# Interface edits in a minibinder for a bacterial N-acetyltransferase domain-containing protein

Target sequence: MSEKFNNILLRDFKPEDYPQVIDLWLATGLGGAQRGDNLEVITRTLAHGGKLIILTDTISDKIIGTSWLTNDFRRIYLHHFCIDPAFQGKGLSHPLVIASVDYARLCGLQIKLEVHKDNTKAIELYKKHNFSFLGDYMVYIIRNL

Starting binder: SFEEEREEYRKQVKELKKKLKKDPNDDDANYEFSMVQMSFQKIAKGFGISLEEIKEIKREIALQ

Structure prediction before any mutation:
């Protein structure tokens, strides 16, 4: 029996991807439409210098990873970086990070992200790709305006 | 030429499949395999190969 190998394709988000993308984000704990991750918001970020990178398994055409890049014209911000749990542990996050950093380079902007302190694997991945810990900053939000 | 790049990609995939069949948890081989796939996609795009054709080429080579 042949060994199964992950065969991948990186591409841009298209609107018909939205159902699979939102399901993947919910399954990986990254939020959902009720938190402002709806198709209208995504589309608006893409129209204004953002990018939503889609990683697919070419055999099944399944969406197995995302990286959502927003642009405030000072920096690129990386959000909702994930790999489908069934496809983790096979180095698939590396091309996704590289494609994300490449987009920031193309834009001529720094790239930033937030990562939970307990997500040691993501932190190790980002450090391998030259992200630096900025240190003593706290993240604050007003949830209801 | 694109055909030379396609043949080089096929050879790289073949060699990495051998390594990963022997040790599926070889982190260096898994990393290289993901990077080879990304590199080929960028090269094909540079030759003007459509995304759909790139997908079909990758699928064809993956199934060999």
């Amino acid at each position: 029996m042949s060994e199964k190998f992950n065969n991948i394709l990186l591409r841009d988000f298209k609107p018909e991807d939205y159902p699979q993308v939102i399901d993947l984000w919910l399954a990986t704990g990254l939020g959902g439409a009720q938190r402002g991750d709806n198709l209208e918001v995504i589309t608006r970020t893409l129209a204004h210098g953002g990018k939503l990178i889609i990683l697919t398994d070419t055999i099944s055409d399944k969406i197995i990873g995302t990286s959502w890049l927003t642009n405030d014209f000072r920096r690129i911000y990386l959000h909702h970086f994930c790999i489908d749990p069934a496809f983790q542990g096979k180095g698939l996050s590396h091309p996704l990070v590289i494609a994300s950093v490449d987009y920031a380079r193309l834009c001529g902007l720094q790239i930033k992200l937030e990562v939970h302190k307990d997500n040691t694997k993501a932190i190790e991945l980002y450090k391998k790709h030259n992200f630096s810990f900025l240190g003593d900053y706290m993240v604050y939000i007003i949830r209801n305006l | 030429s694109f055909e030379e790049e396609r043949e080089e990609y096929r050879k790289q995939v073949k060699e990495l499949k051998k390594k990963l069949k022997k040790d599926p948890n070889d982190d260096d081989a898994n990393y290289e395999f993901s990077m080879v796939q990304m590199s080929f996609q960028k090269i094909a795009k540079g030759f003007g190969i459509s995304l759909e054709e790139i997908k079909e080429i990758k699928r064809e080579i993956a199934l060999q």

All structures and outcomes here come from computed predictions, and no affinity was measured.

## 1. Glutamine in place of Lys58

This edit was expected to hurt badly. In the starting design, the first reference, Lys58 on helix 3 hydrogen-bonded to the target's Ile8 backbone, while its own backbone bonded to the target's Asn7. The mutant could not be placed reliably on the target. Shorter, uncharged glutamine may have been a poor substitute for lysine's amine.

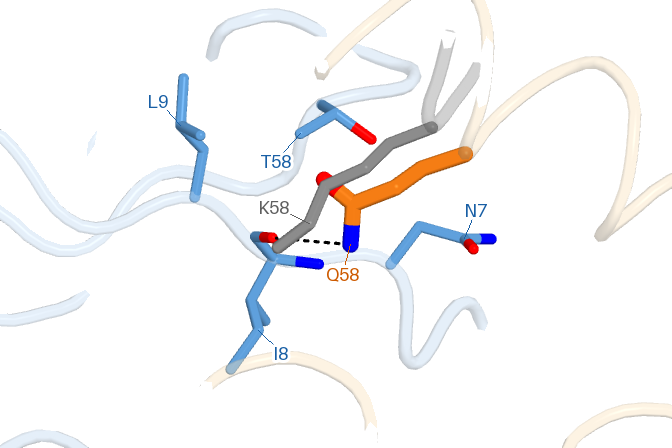
Glutamine (orange) in place of Lys58 (gray), with target residues Asn7, Ile8, Leu9 and Thr58 in blue. Throughout, dashed lines are the polar contacts of just the one model drawn; a bond that most other predictions lack is treated as absent in the text.

## 2. Asparagine in place of Ser34

A predicted gain made this mutant the reference. On helix 2, serine had hydrogen-bonded to the target's Gly91 backbone and touched Leu92 and Pro95. Asparagine kept Gly91 and Pro95, exchanged Leu92 for Ile8 and added a bond to the Lys90 backbone. Neighboring contacts shifted too, so the gain could not be assigned to that new bond.

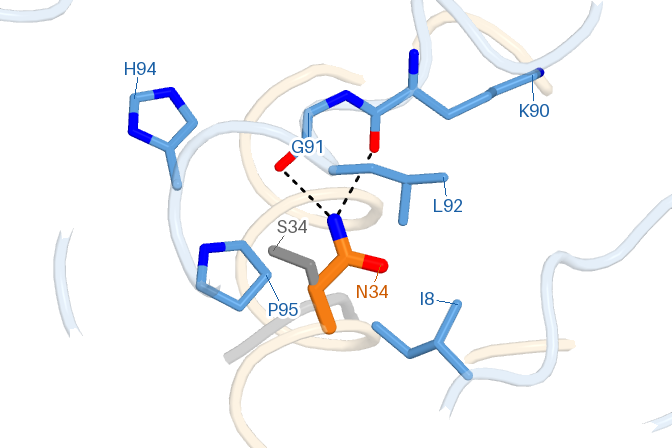
Asparagine in place of Ser34, near the target's Ile8, Lys90, Gly91 and Pro95.

## 3. Tyrosine in place of Phe33

The predicted loss was large. Phe33, on helix 2, had rested against the target's Phe5, and the mutant yielded no trustworthy binding arrangement. Tyrosine adds only a hydroxyl, which may have been crowded or left without a partner in this nonpolar contact.

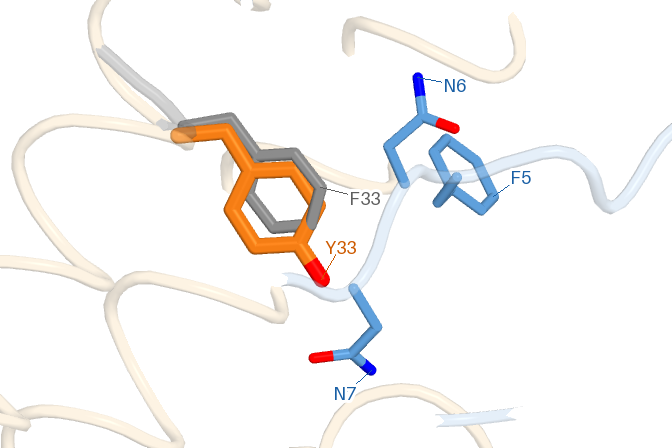
Tyrosine in place of Phe33, laid onto the reference's pose beside the target's Phe5, Asn6 and Asn7.

## 4. Proline in place of Leu20

Proline was expected to hurt severely. Leu20 had met the target's Phe5 from helix 1, whereas proline kept no consistent contact. The binder's Lys21 also lost Phe5, and its Pro24 lost a backbone bond to the target's Lys90. Proline lacks the amide hydrogen a helix uses, so it probably disturbed the local structure as well.

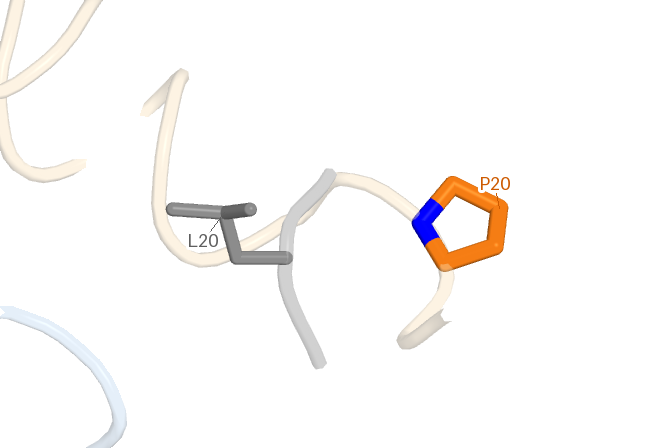
Proline in place of Leu20, with the old binder laid onto the new pose and no target residue close enough to draw.

## 5. Isoleucine in place of Met38

This edit was expected to help, and it joined Asn34 in the reference. From helix 2, methionine had touched the target's Ile8, Leu10 and Pro95, while isoleucine touched only Ile8 and Leu10. On helix 3, Lys58 gained the target's Leu9 as Lys55 lost it, and Leu63 reached the target's Ile59. A compact, less flexible side chain may have seated the binder better against the hydrophobic strand.

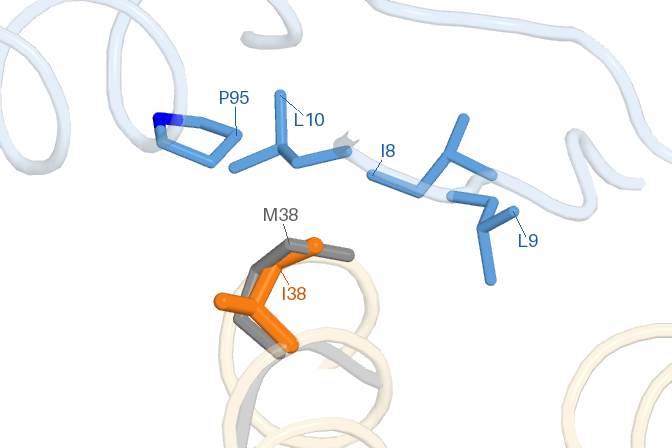
Isoleucine in place of Met38, among the target's Ile8, Leu9, Leu10 and Pro95.

## 6. Glutamine in place of Arg10

The prediction was essentially unchanged, and the reference stayed. Neither side chain made lasting contact with the target from this helix 1 position, which probably explained why the charge was dispensable. A new contact between the binder's Arg59 and the target's Thr58 brought no evident benefit.

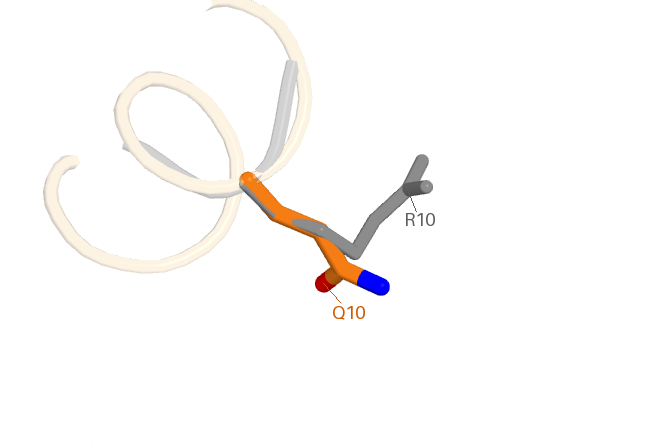
Glutamine in place of Arg10, with no target residue near enough to show.

## 7. Valine in place of Lys58

The result was a predicted loss. Lysine's hydrogen bonds with the target's Asn7 and Ile8 disappeared, as did its contact with Leu9, and valine only grazed the target's Thr58. New bonds from helix 2 to the target's Lys90 and Asn6 did not compensate. As with glutamine, the missing long, amine-tipped side chain was a plausible cause.

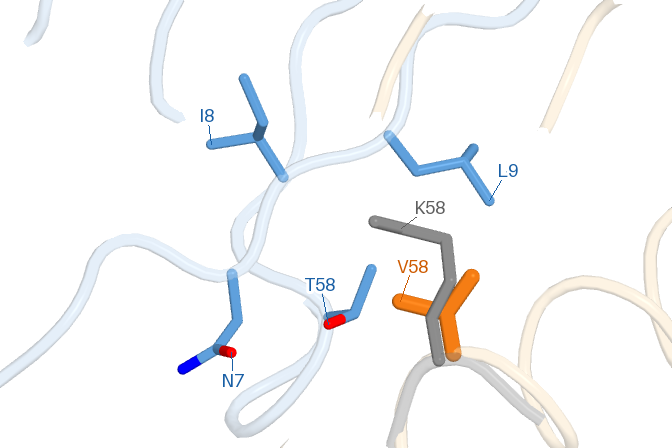
Valine in place of Lys58, near the target's Asn7, Ile8, Leu9 and Thr58.

## 8. Alanine in place of Asn34

Alanine was predicted to make little difference and was not kept. It gave up asparagine's bonds to the target's Lys90 and Gly91 backbone and its contact with Ile8, lying instead against Leu92 and Pro95. The binder's Gln37 gained a hydrogen bond to Asn6, and its Ile38 reached Leu9. Asparagine's bonds therefore seemed replaceable, at least with Ile38 present.

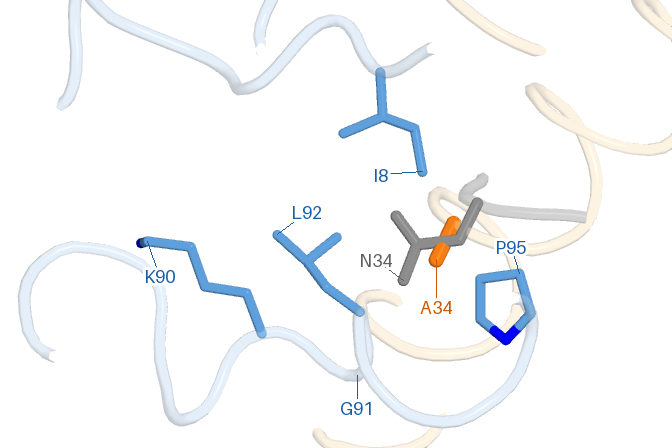
Alanine in place of Asn34, beside the target's Lys90, Gly91, Leu92 and Pro95.

## 9. Tyrosine in place of Gln41

A large predicted loss followed. Gln41, on helix 2, had lain against the target's Leu9 and hydrogen-bonded to its Leu10 backbone. No dependable complex emerged for the mutant. A rigid ring probably could not reproduce the way the slender amide approached that strand.

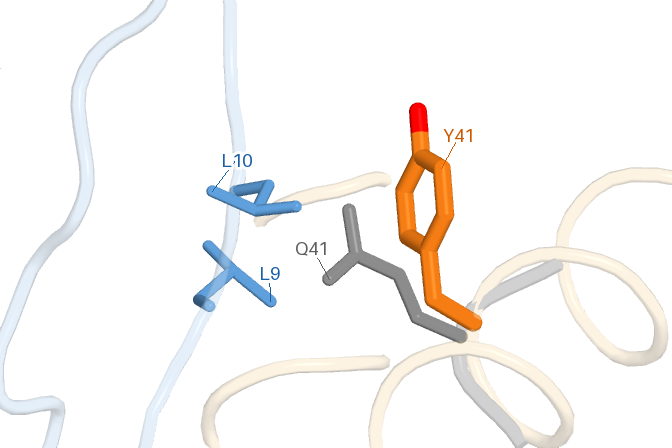
Tyrosine in place of Gln41, laid onto the reference's pose by the target's Leu9 and Leu10.

## 10. Aspartate in place of Asn34

This edit was expected to hurt greatly. Aspartate kept only the contact with the target's Pro95, losing Ile8 and the bonds to the Lys90 and Gly91 backbone. Because alanine had shed the same bonds harmlessly, the likelier problem was a negative charge next to backbone carbonyls and nonpolar side chains.

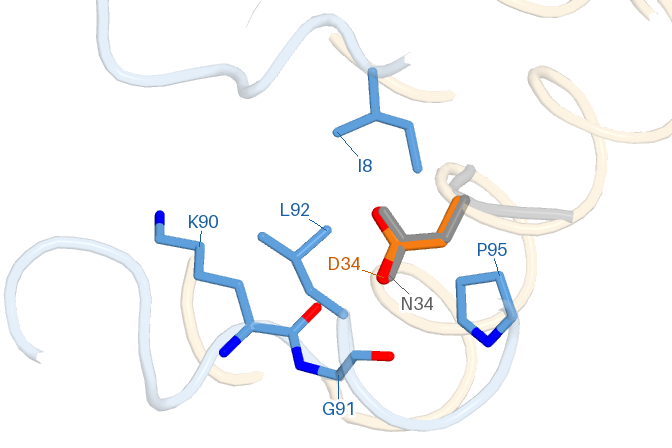
Aspartate in place of Asn34, near the target's Ile8, Lys90, Gly91 and Pro95.

## 11. Phenylalanine in place of Leu20

The mutant showed a steep predicted loss. Like leucine, phenylalanine touched the target's Phe5, but the binder's Lys21 lost Phe5, Pro24 lost its bond to Lys90, and Ala62 lost Asn7. Helix 2 picked up contacts with the target's Lys90, His94 and Pro95. The bulkier ring may have shifted the binder into a poorer fit.

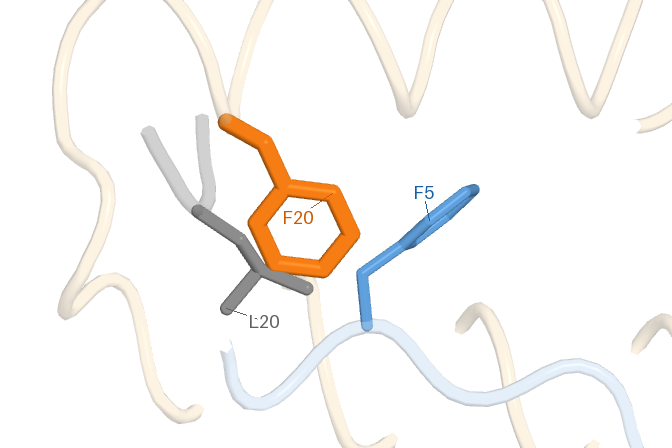
Phenylalanine in place of Leu20, next to the target's Phe5.

## 12. Isoleucine in place of Leu63

No appreciable predicted change resulted, so leucine stayed. Leu63, near the end of helix 3, had touched the target's Ile59, while isoleucine had no persistent partner. The binder's Lys58 gained contact with the target's Asn7 as Ala62 lost it. The Ile59 contact appeared to be peripheral.

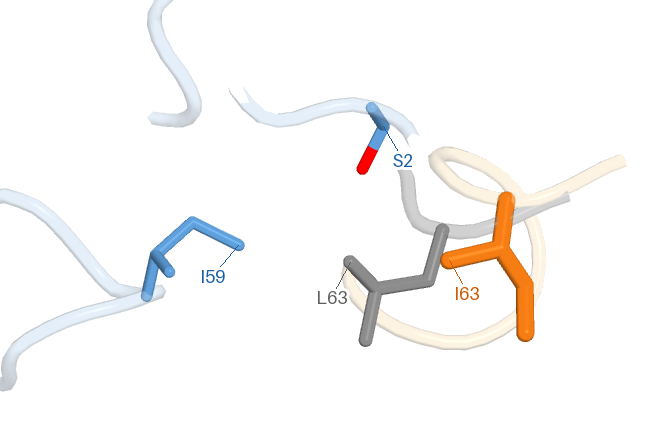
Isoleucine in place of Leu63, with the target's Ser2 and Ile59.

## 13. Tyrosine in place of Lys58

Tyrosine was expected to hurt substantially. It leaned on the target's Asn7 and Thr58 but preserved neither lysine's hydrogen bonds nor its Leu9 contact. The binder's Lys55, Ala62 and Leu63 lost contacts too. Together with glutamine and valine, this suggested that the site favored lysine's combination of reach, flexibility and charge.

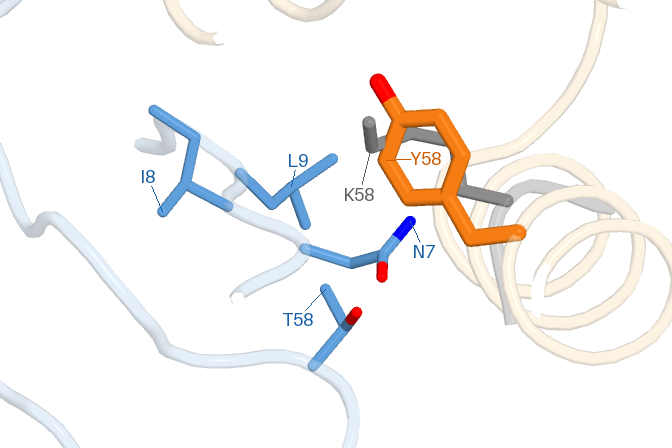
Tyrosine in place of Lys58, beside the target's Asn7, Ile8, Leu9 and Thr58.

## 14. Phenylalanine in place of Gln37

Here the predicted loss was heavy. From helix 2, glutamine had hydrogen-bonded to the target's Asn6 and Ile8 backbone. Phenylalanine spread across Phe5, Asn6, Asn7 and Ile8 without those bonds, and the binder's Lys21 lost the target's Glu3 and Phe5. The ring probably covered polar backbone groups that it could not satisfy.

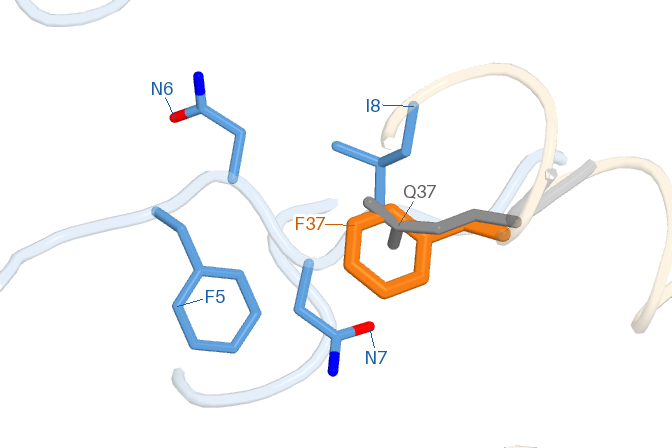
Phenylalanine in place of Gln37, along the target's Phe5, Asn6, Asn7 and Ile8.

## 15. Lysine in place of Arg59

The predicted effect was neutral, and the edit was not carried forward. On helix 3, arginine had only brushed the target's Asn7, Thr58 and Ile59, while lysine settled against Thr58. The exchange preserved the positive charge at what seemed a marginal position.

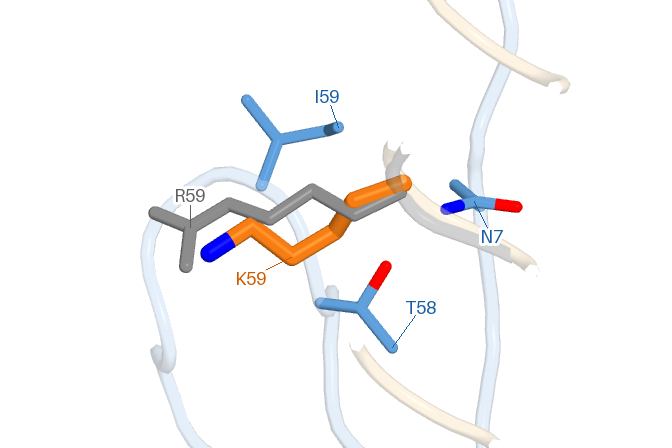
Lysine in place of the binder's Arg59, near the target's Asn7, Thr58 and Ile59.

## 16. Methionine in place of Phe33

Methionine was expected to hurt. It still touched the target's Phe5, but the binder's Lys21 lost Glu3 and Phe5, and Leu63 lost the target's Ile59. New helix 2 contacts with the target's His94 and Pro95 did not offset this. Considered alongside tyrosine, the result suggested a preference for a flat, wholly nonpolar ring.

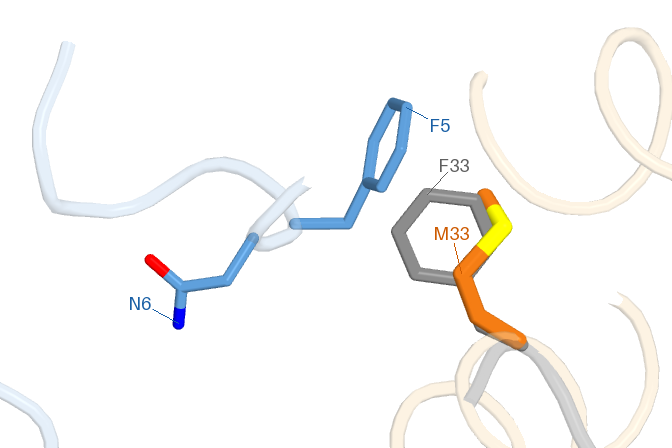
Methionine in place of Phe33, by the target's Phe5 and Asn6.

## 17. Arginine in place of Leu51

This edit brought a large predicted loss. Leu51, on helix 3, had nestled against the target's Leu9 and Arg11, whereas arginine held no stable contact. Lost hydrophobic packing and repulsion from the target's Arg11 were both plausible causes.

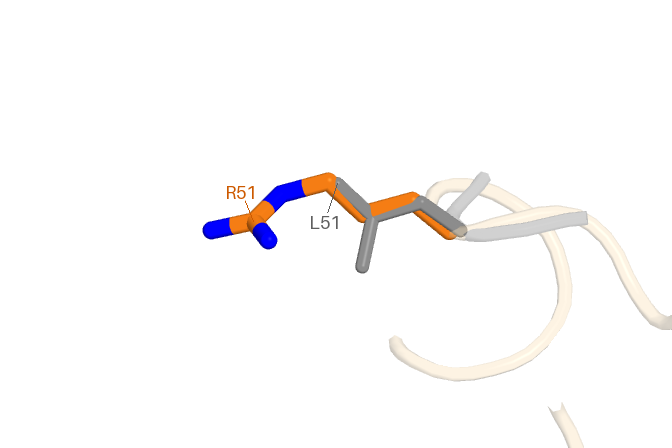
Arginine in place of Leu51, with the old binder laid onto the new pose and no target residue within drawing range.

## What the predictions favor against this target

The best design was the mutant carrying Asn34 and Ile38. It was a predicted gain over the start, and its interface was modelled with confidence.

Final binder: SFEEEREEYRKQVKELKKKLKKDPNDDDANYEFNMVQISFQKIAKGFGISLEEIKEIKREIALQ

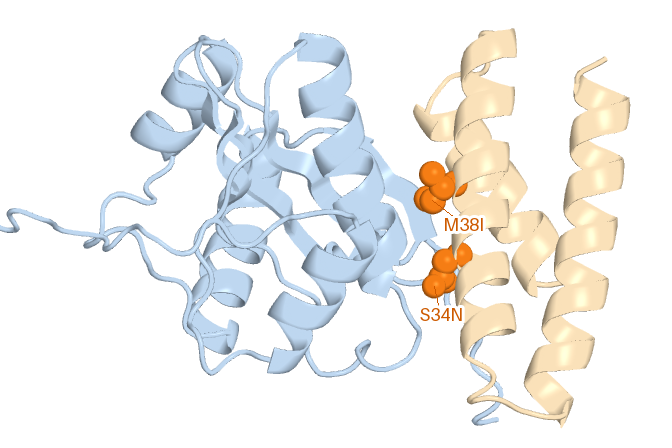
The final complex, with the target in pale blue, the binder in pale orange and the side chains of Asn34 and Ile38 as orange spheres.

The predictions favored a binder that follows the target's backbone from Asn6 to Leu10 with hydrogen-bonding side chains, namely Gln37, Gln41 and Lys58. An aromatic ring at any of these positions was a large predicted loss, and even glutamine could not stand in for the lysine.

Around those bonds, the preference was for closely fitted hydrophobic residues: Ile38 against the target's Ile8 and Leu10, Leu51 against its Leu9 and Arg11, and Leu20 and Phe33 against its Phe5. Position 34, facing the target's Lys90 to Pro95 segment, suited a small neutral residue, with asparagine and alanine about equal. Binder positions 10, 59 and 63 tolerated the edits tried. The salt bridges from Lys42 to the target's Asp102 and from Lys55 to its Asp61 were present in the start and final designs but went untested.

The predictions argued against negative charge at binder position 34, positive charge at 51, proline or extra bulk at 20, and either a hydroxyl-bearing ring or a flexible chain at 33.